# Mutating a minibinder against a rhodanese-like domain

The target is a rhodanese-like domain-containing protein from Propionibacterium.

Target sequence: MRWPWTRDDREPGVPDRPDAGAAHGVDVSAALGLLSRGAVVIDVRSHREFVRGHLPGARLVDARALRADPVEAIWGDDPLADTSKPVVVVSTTGARAEGAVALLRSAGHEAFSLTGGLGAWLKDGQVLVPGEPR

Starting binder sequence: SNITPEDQKEIRNIAFIFRNAAELALEEPEEGQVDKGDLIYLAAKLKEMAREAGDPELVREVDRILPLVLRAI

Modelled complex:
């Protein structure tokens, strides 16, 4: 594995950075702006990861379900859902979120990945909440 | 060795995320509960920050834990 940047003279040994070169990554400030305008946040990690700590208001969405039917996976059968709103996708480091964004965009949905995932969220001073998905 | 409060907070945040991922990997190794890439990335980032903070004990702890976790999954 290679890093395009390193301050260490040994090897570029830092693993793949989340969303390096991602076309649709957003930082925390931009993500908060999207959420304030009605975007939905989805978390594509495992159930166990989600329960231990997730973004407030996030919906846990299985990547397989998202691939099969993104509208059903995110909004279910909620007749009041505005499925035209953007989707902000979260993963631990942002890397898994990039794949989900690509799926959503290929299906015609506006979607963004949270750059840096949970680490970036916490670095901005935001909190994680524990608990089961709704 | 004198890091800012913001740097100390970031170390605690990354350590929290890494520890949660590592614990899940050891608890449920056959279930695919965590991503290997995430574990490797978080460990490298935590060690980088620990070195900058002058905390060789944290570097050693990550180096001890990561291979055990990756071998389990």
């Amino acid at each position: 594995m290679r890093w395009p940047w390193t301050r260490d003279d040994r090897e570029p040994g830092v693993p793949d950075r989340p969303d390096a070169g991602a076309a649709h990554g957003v930082d925390v400030s931009a993500a908060l702006g999207l959420l304030s305008r009605g975007a939905v946040v989805i978390d594509v990690r495992s159930h166990r990861e989600f329960v231990r700590g997730h973004l407030p208001g996030a919906r846990l969405v299985d990547a397989r379900a998202l691939r099969a039917d993104p509208v059903e996976a995110i909004w279910g059968d909620d007749p009041l859902a505005d499925t035209s709103k953007p989707v902000v996708v979260v993963s631990t480091t942002g890397a898994r979120a990039e794949g989900a964004v690509a799926l959503l965009r290929s299906a015609g949905h506006e979607a963004f990945s949270l750059t840096g995932g949970l680490g970036a969220w916490l670095k901005d001073g935001q909190v994680l909440v524990p608990g089961e998905p709704r | 060795s004198n890091i800012t409060p913001e740097d100390q907070k970031e170390i605690r945040n990354i350590a929290f995320i890494f520890r949660n991922a590592a614990e899940l990997a050891l608890e449920e190794p056959e279930e695919g509960q965590v991503d290997k890439g995430d574990l490797i990335y978080l460990a490298a980032k935590l060690k980088e920050m620990a070195r900058e903070a002058g905390d060789p004990e944290l570097v050693r702890e990550v180096d001890r834990i990561l291979p055990l976790v990756l071998r389990a999954i």

All structures and binding changes described here are computed predictions, and none has been checked by measurement.

## The two helices and their partners on the target

The first step is E10K+L24F+L42P. Predicted outcome: a large loss of affinity. In the parent, meaning the best design so far, helix 1 offers Glu10 for a salt bridge with target Lys123 and rests Leu24 against target Arg48, Glu49 and Arg52. Binder Leu42, in helix 2, touches target Thr93. The variant cannot be placed reliably on the target. Charge reversal, a bulkier ring and a proline within a helix are all plausible causes, but this step cannot separate them. The starting design remains the parent.

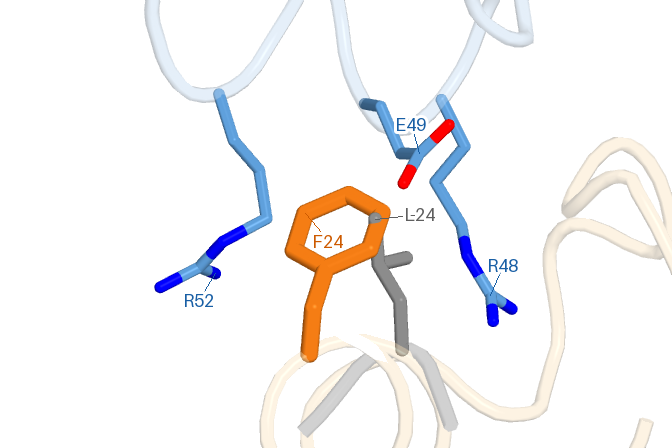
L24F beside target Arg48, Glu49 and Arg52, with the old side chain in gray, the new one in orange and target residues in blue. Here and below, any dashes link polar atoms that lie close in one sampled model; the discussion ignores those that don't recur across predictions.

The predicted effect of D38N on binding, judged against the parent, is a large reduction. Binder Asp38, in helix 2, hydrogen-bonds to target Thr92 and Thr93 and forms a salt bridge with target Arg96. Asparagine keeps the size but removes the charge, and no dependable binding mode emerges. The carboxylate seems worth more than any repulsion from nearby target Glu49, so Asp38 stays.

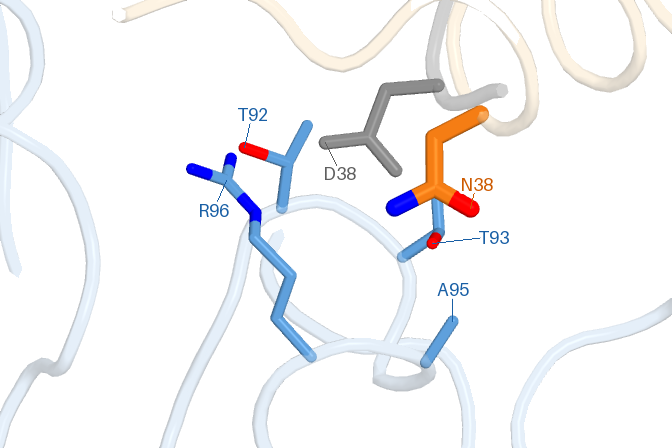
D38N, overlaid on the parent's pose, with target Thr92, Thr93 and Arg96.

Scoring K45F suggests much poorer binding to the target. Binder Lys45, in helix 2, has no lasting target contact, and the variant's placement is uncertain, so the contacts do not explain the loss. The mutation is dropped.

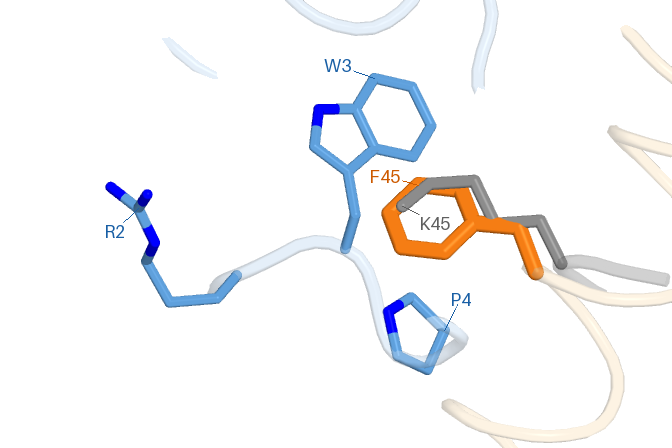
K45F with target Arg2, Trp3 and Pro4.

For the binder carrying Y41D, the modelled association is strongly disfavored relative to the parent. Binder Tyr41 extends from helix 2 to lie against target Pro15, Arg17, Pro18 and Thr93. The variant gives no trustworthy complex, but a short, charged aspartate probably cannot cover this proline-rich patch as an aromatic ring does. Tyr41 is retained.

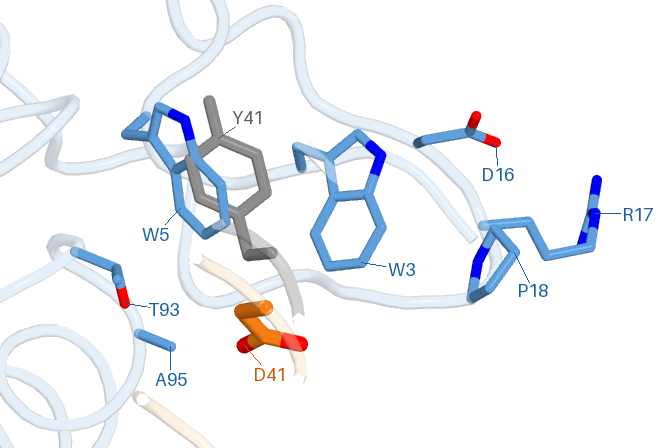
Y41D with target residues including Arg17, Pro18 and Thr93.

The next step is D38H. Predicted outcome: a large loss of affinity. Histidine replaces the compact carboxylate that engages target Thr92, Thr93 and Arg96 with a larger, mostly neutral ring. Its own contacts cannot be assigned, but as with asparagine, the missing charge is a likely cause. The parent is unchanged.

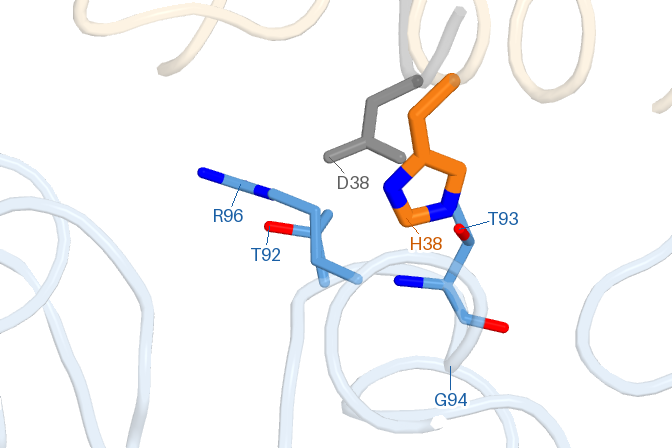
D38H, overlaid on the parent's pose, with target Thr92, Thr93 and Arg96.

The computed effect of E23W on binding is a large reduction. Binder Glu23, in helix 1, forms a salt bridge with target Arg52, while the variant finds no well-defined position. Tryptophan can stack against arginine, but here it apparently cannot stand in for the charge pair. Glu23 stays.

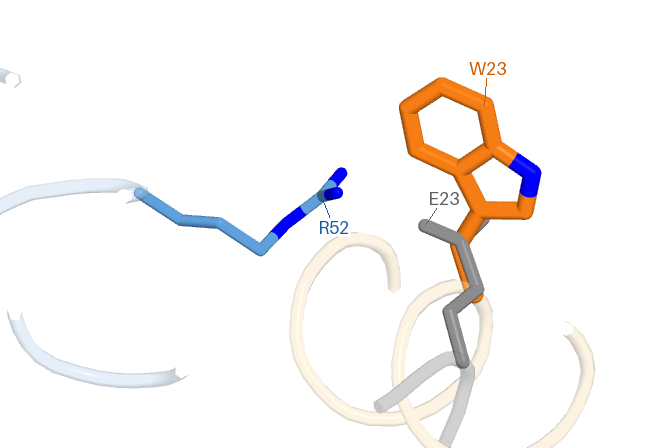
E23W with target Arg52.

Scoring E10S suggests far weaker binding. Serine is short and neutral, so it cannot reproduce the salt bridge from binder Glu10 to target Lys123, and the modelled complex becomes unreliable. This points to the pair as an important anchor for helix 1. The mutation is discarded.

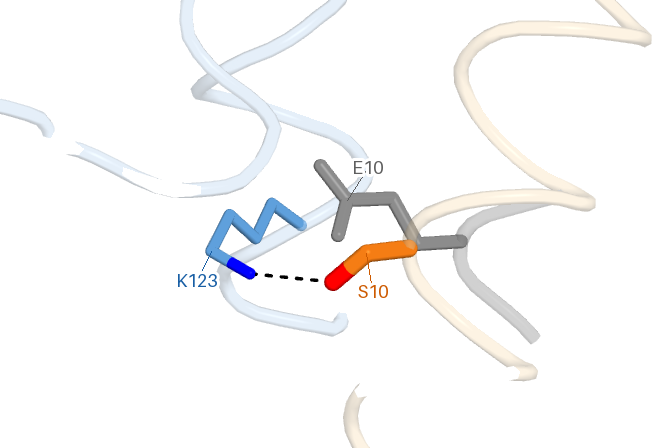
E10S with target Lys123.

With E10R, association is predicted to be strongly disfavored relative to the parent. Arginine restores length at binder position 10 but brings a positive charge where an acid paired with target Lys123. Again there is no credible arrangement to inspect. Taken with serine, the result suggests that this site needs a negative charge, and arginine is not kept.

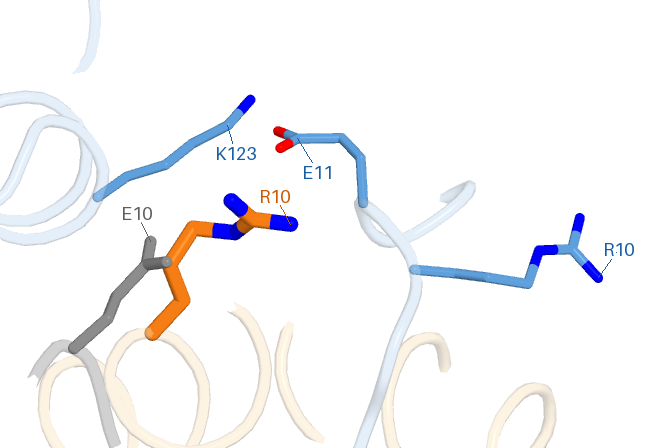
E10R with target Arg10, Glu11 and Lys123.

The next step is E52G. Predicted outcome: essentially no change in affinity. Neither glutamate nor glycine at this helix 2 position makes a persistent target contact, which fits the neutral result despite glycine's tendency to weaken helices. The parent keeps Glu52.

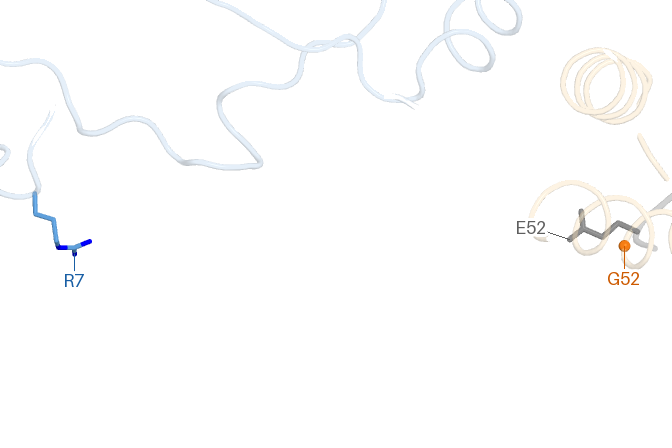
E52G with target Arg7.

## The connecting loop and the patch around target Arg96

The predicted effect of D35M on binding, judged against the parent, is a reduction. In the binder's loop, Asp35 lies against target Arg96, whereas Met35 meets target Glu49 and the binder shifts. Binder Val34 makes the opposite exchange, leaving target Glu49 for Arg96. Binder Gln33 loses its backbone hydrogen bond to target Ser46, and binder Glu31 gains a hydrogen bond to that serine. The rearranged contacts apparently do not make up for the originals, so Asp35 stays.

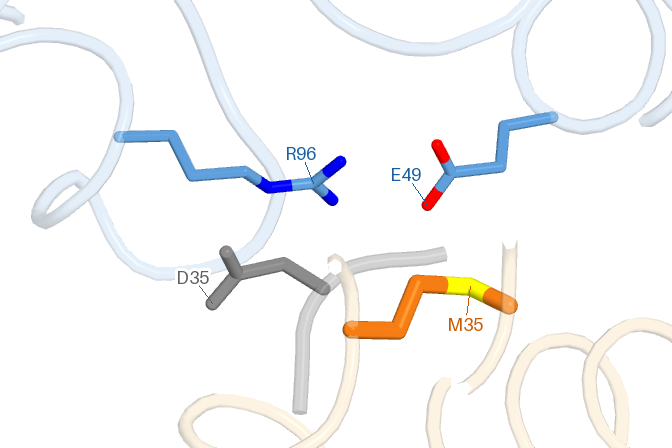
D35M with target Glu49 and Arg96.

Scoring D38E suggests much poorer binding. Glutamate preserves the charge that binder Asp38 presents to target Arg96, yet the variant has no reliable docking geometry. The extra methylene may carry the carboxylate out of position for hydrogen bonds to target Thr92 and Thr93. Alongside asparagine and histidine, this implies that both charge and reach matter. Asp38 is retained.

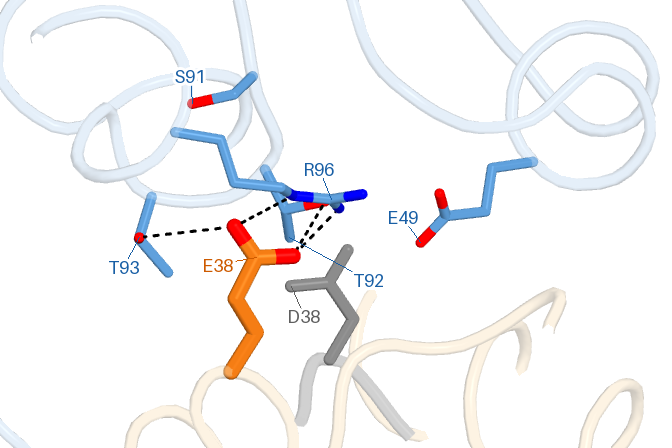
D38E with target Glu49, Thr92, Thr93 and Arg96.

## Helix 1 and the adjoining loop

For the binder carrying P5A+N13Q+E48Q, the computed association is strongly disfavored. Of the original binder residues, only Asn13 in helix 1 holds a steady contact, against target Leu122. Binder Pro5 in helix 1 and Glu48 in helix 2 have none. A longer amide at position 13 might fit poorly, but the variant's placement is unresolved and no mutation is tested alone. None is carried forward.

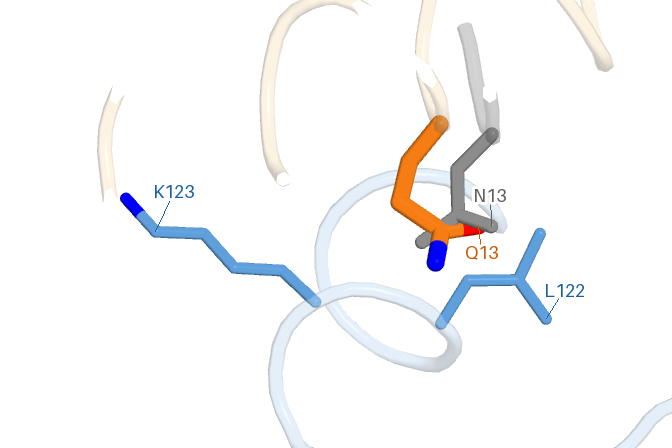
N13Q with target Leu122 and Lys123.

The next step is E10D. Predicted outcome: a gain of affinity. Like glutamate, binder Asp10 rests against target Lys123 and forms a salt bridge with it, while the binder shifts on the target. This fits the need for an acid inferred from serine and arginine, though the unchanged contacts do not explain the gain. The E10D variant becomes the parent.

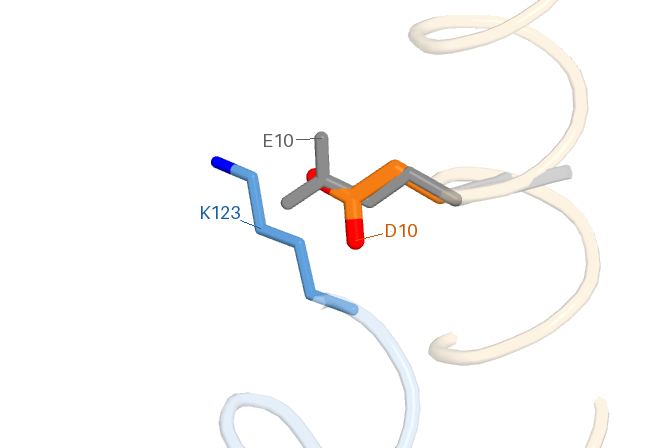
E10D with target Lys123.

The modelled effect of L24I on binding, judged against this new parent, is an improvement. Binder Ile24, in helix 1, meets target Arg48, Glu49 and Arg52, just as leucine does. The binder moves, and its Gln33 no longer leans on target Arg48. Long charged side chains have nonpolar stems, and isoleucine's branch near the backbone may fit against them more snugly. L24I is carried forward.

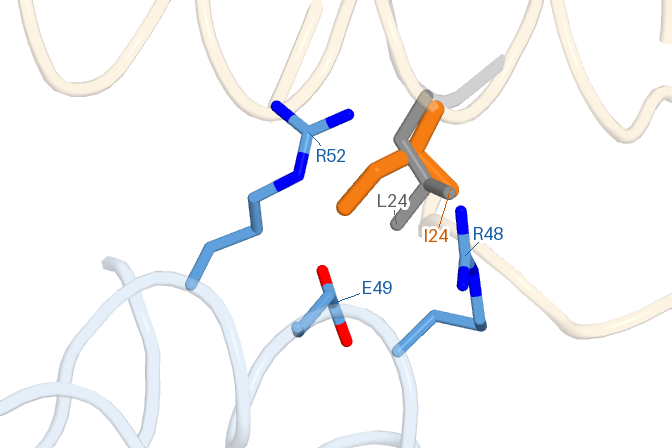
L24I, with the old binder overlaid on the new pose, beside target Arg48, Glu49 and Arg52.

Scoring I17L suggests better binding to the target. Both side chains at this helix 1 position sit against target Leu118 and Leu122. The binder shifts again, and its Leu42 loses contact with target Thr93. Since the two isomers are similarly hydrophobic, shape is the likely difference, and the reverse preference at position 24 suggests that the better branching depends on the local surface. I17L joins E10D and L24I in the parent.

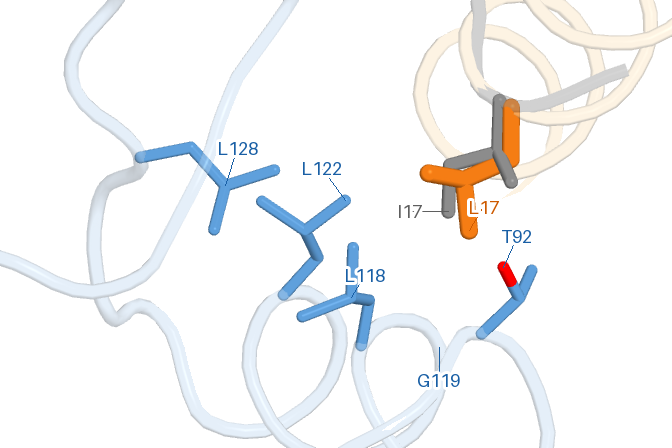
I17L, with the old binder overlaid on the new pose, beside target residues including Leu118, Leu122 and Leu128.

For the binder carrying D10E+F16W+Q33L, association is predicted to be favored over the parent. In helix 1, binder Phe16 only grazes target Arg52 and Leu128, while the larger Trp16 settles against both. In the loop, binder Leu33 keeps the backbone hydrogen bond to target Ser46 and adds packing against target Ser46 and Arg48. Restored binder Glu10 keeps the salt bridge with target Lys123 and also lies against it, which Asp10 no longer does in this parent. Elsewhere, binder Leu42 regains target Thr93, and binder Glu28 loses its packing against target Arg48. Broader nonpolar contact plausibly explains the gain, but no single mutation can be credited. All three are kept.

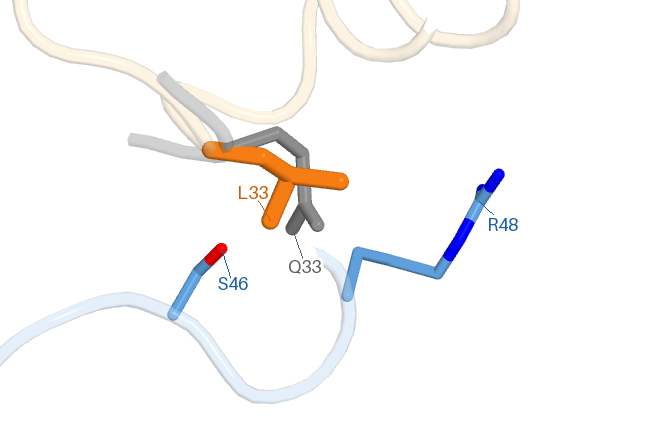
Q33L with target Ser46 and Arg48.

## The whole interface

The best design overall differs from the start by F16W+I17L+L24I+Q33L. It is predicted to bind far better than the starting binder, and its interface is modelled with confidence.

Final binder sequence: SNITPEDQKEIRNIAWLFRNAAEIALEEPEEGLVDKGDLIYLAAKLKEMAREAGDPELVREVDRILPLVLRAI

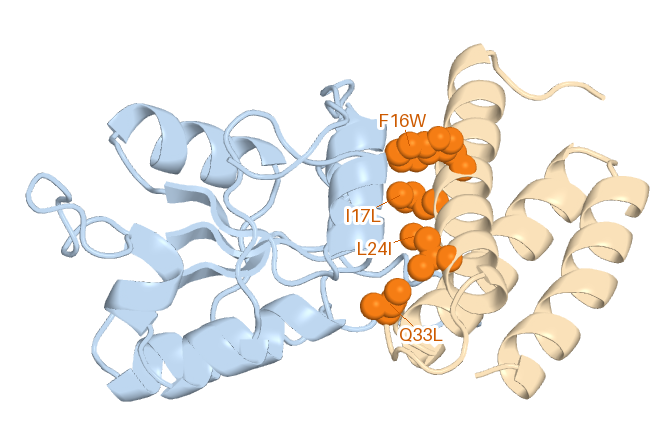
The final complex, with the target in pale blue, the binder in pale orange and side chains that differ from the start as orange spheres.

The predictions favor a binder that meets this target's basic residues with acids. Binder position 38 is particularly exacting: of the residues tried, only aspartate suits target Thr92, Thr93 and Arg96. Position 10 accepts either acid opposite target Lys123. Binder Glu23 pairs with target Arg52, and binder Glu27 and Glu28, neither tested by mutation, add salt bridges to target Arg48.

Around these charges, the predictions favor well-shaped nonpolar side chains: binder Leu17 against target Leu118 and Leu122, binder Ile24 against target Arg48, Glu49 and Arg52, and binder Tyr41 over target Arg17, Pro18 and Thr93. Binder Trp16 and Leu33 extend this packing, although their support comes from a combined step.

The predictions argue against removing the negative charge at binder positions 10, 23 or 38, lengthening Asp38, exchanging Tyr41 for a small acid, or placing methionine at 35 or phenylalanine at 45. They favor keeping the charge pairs intact and refining side-chain shape around them.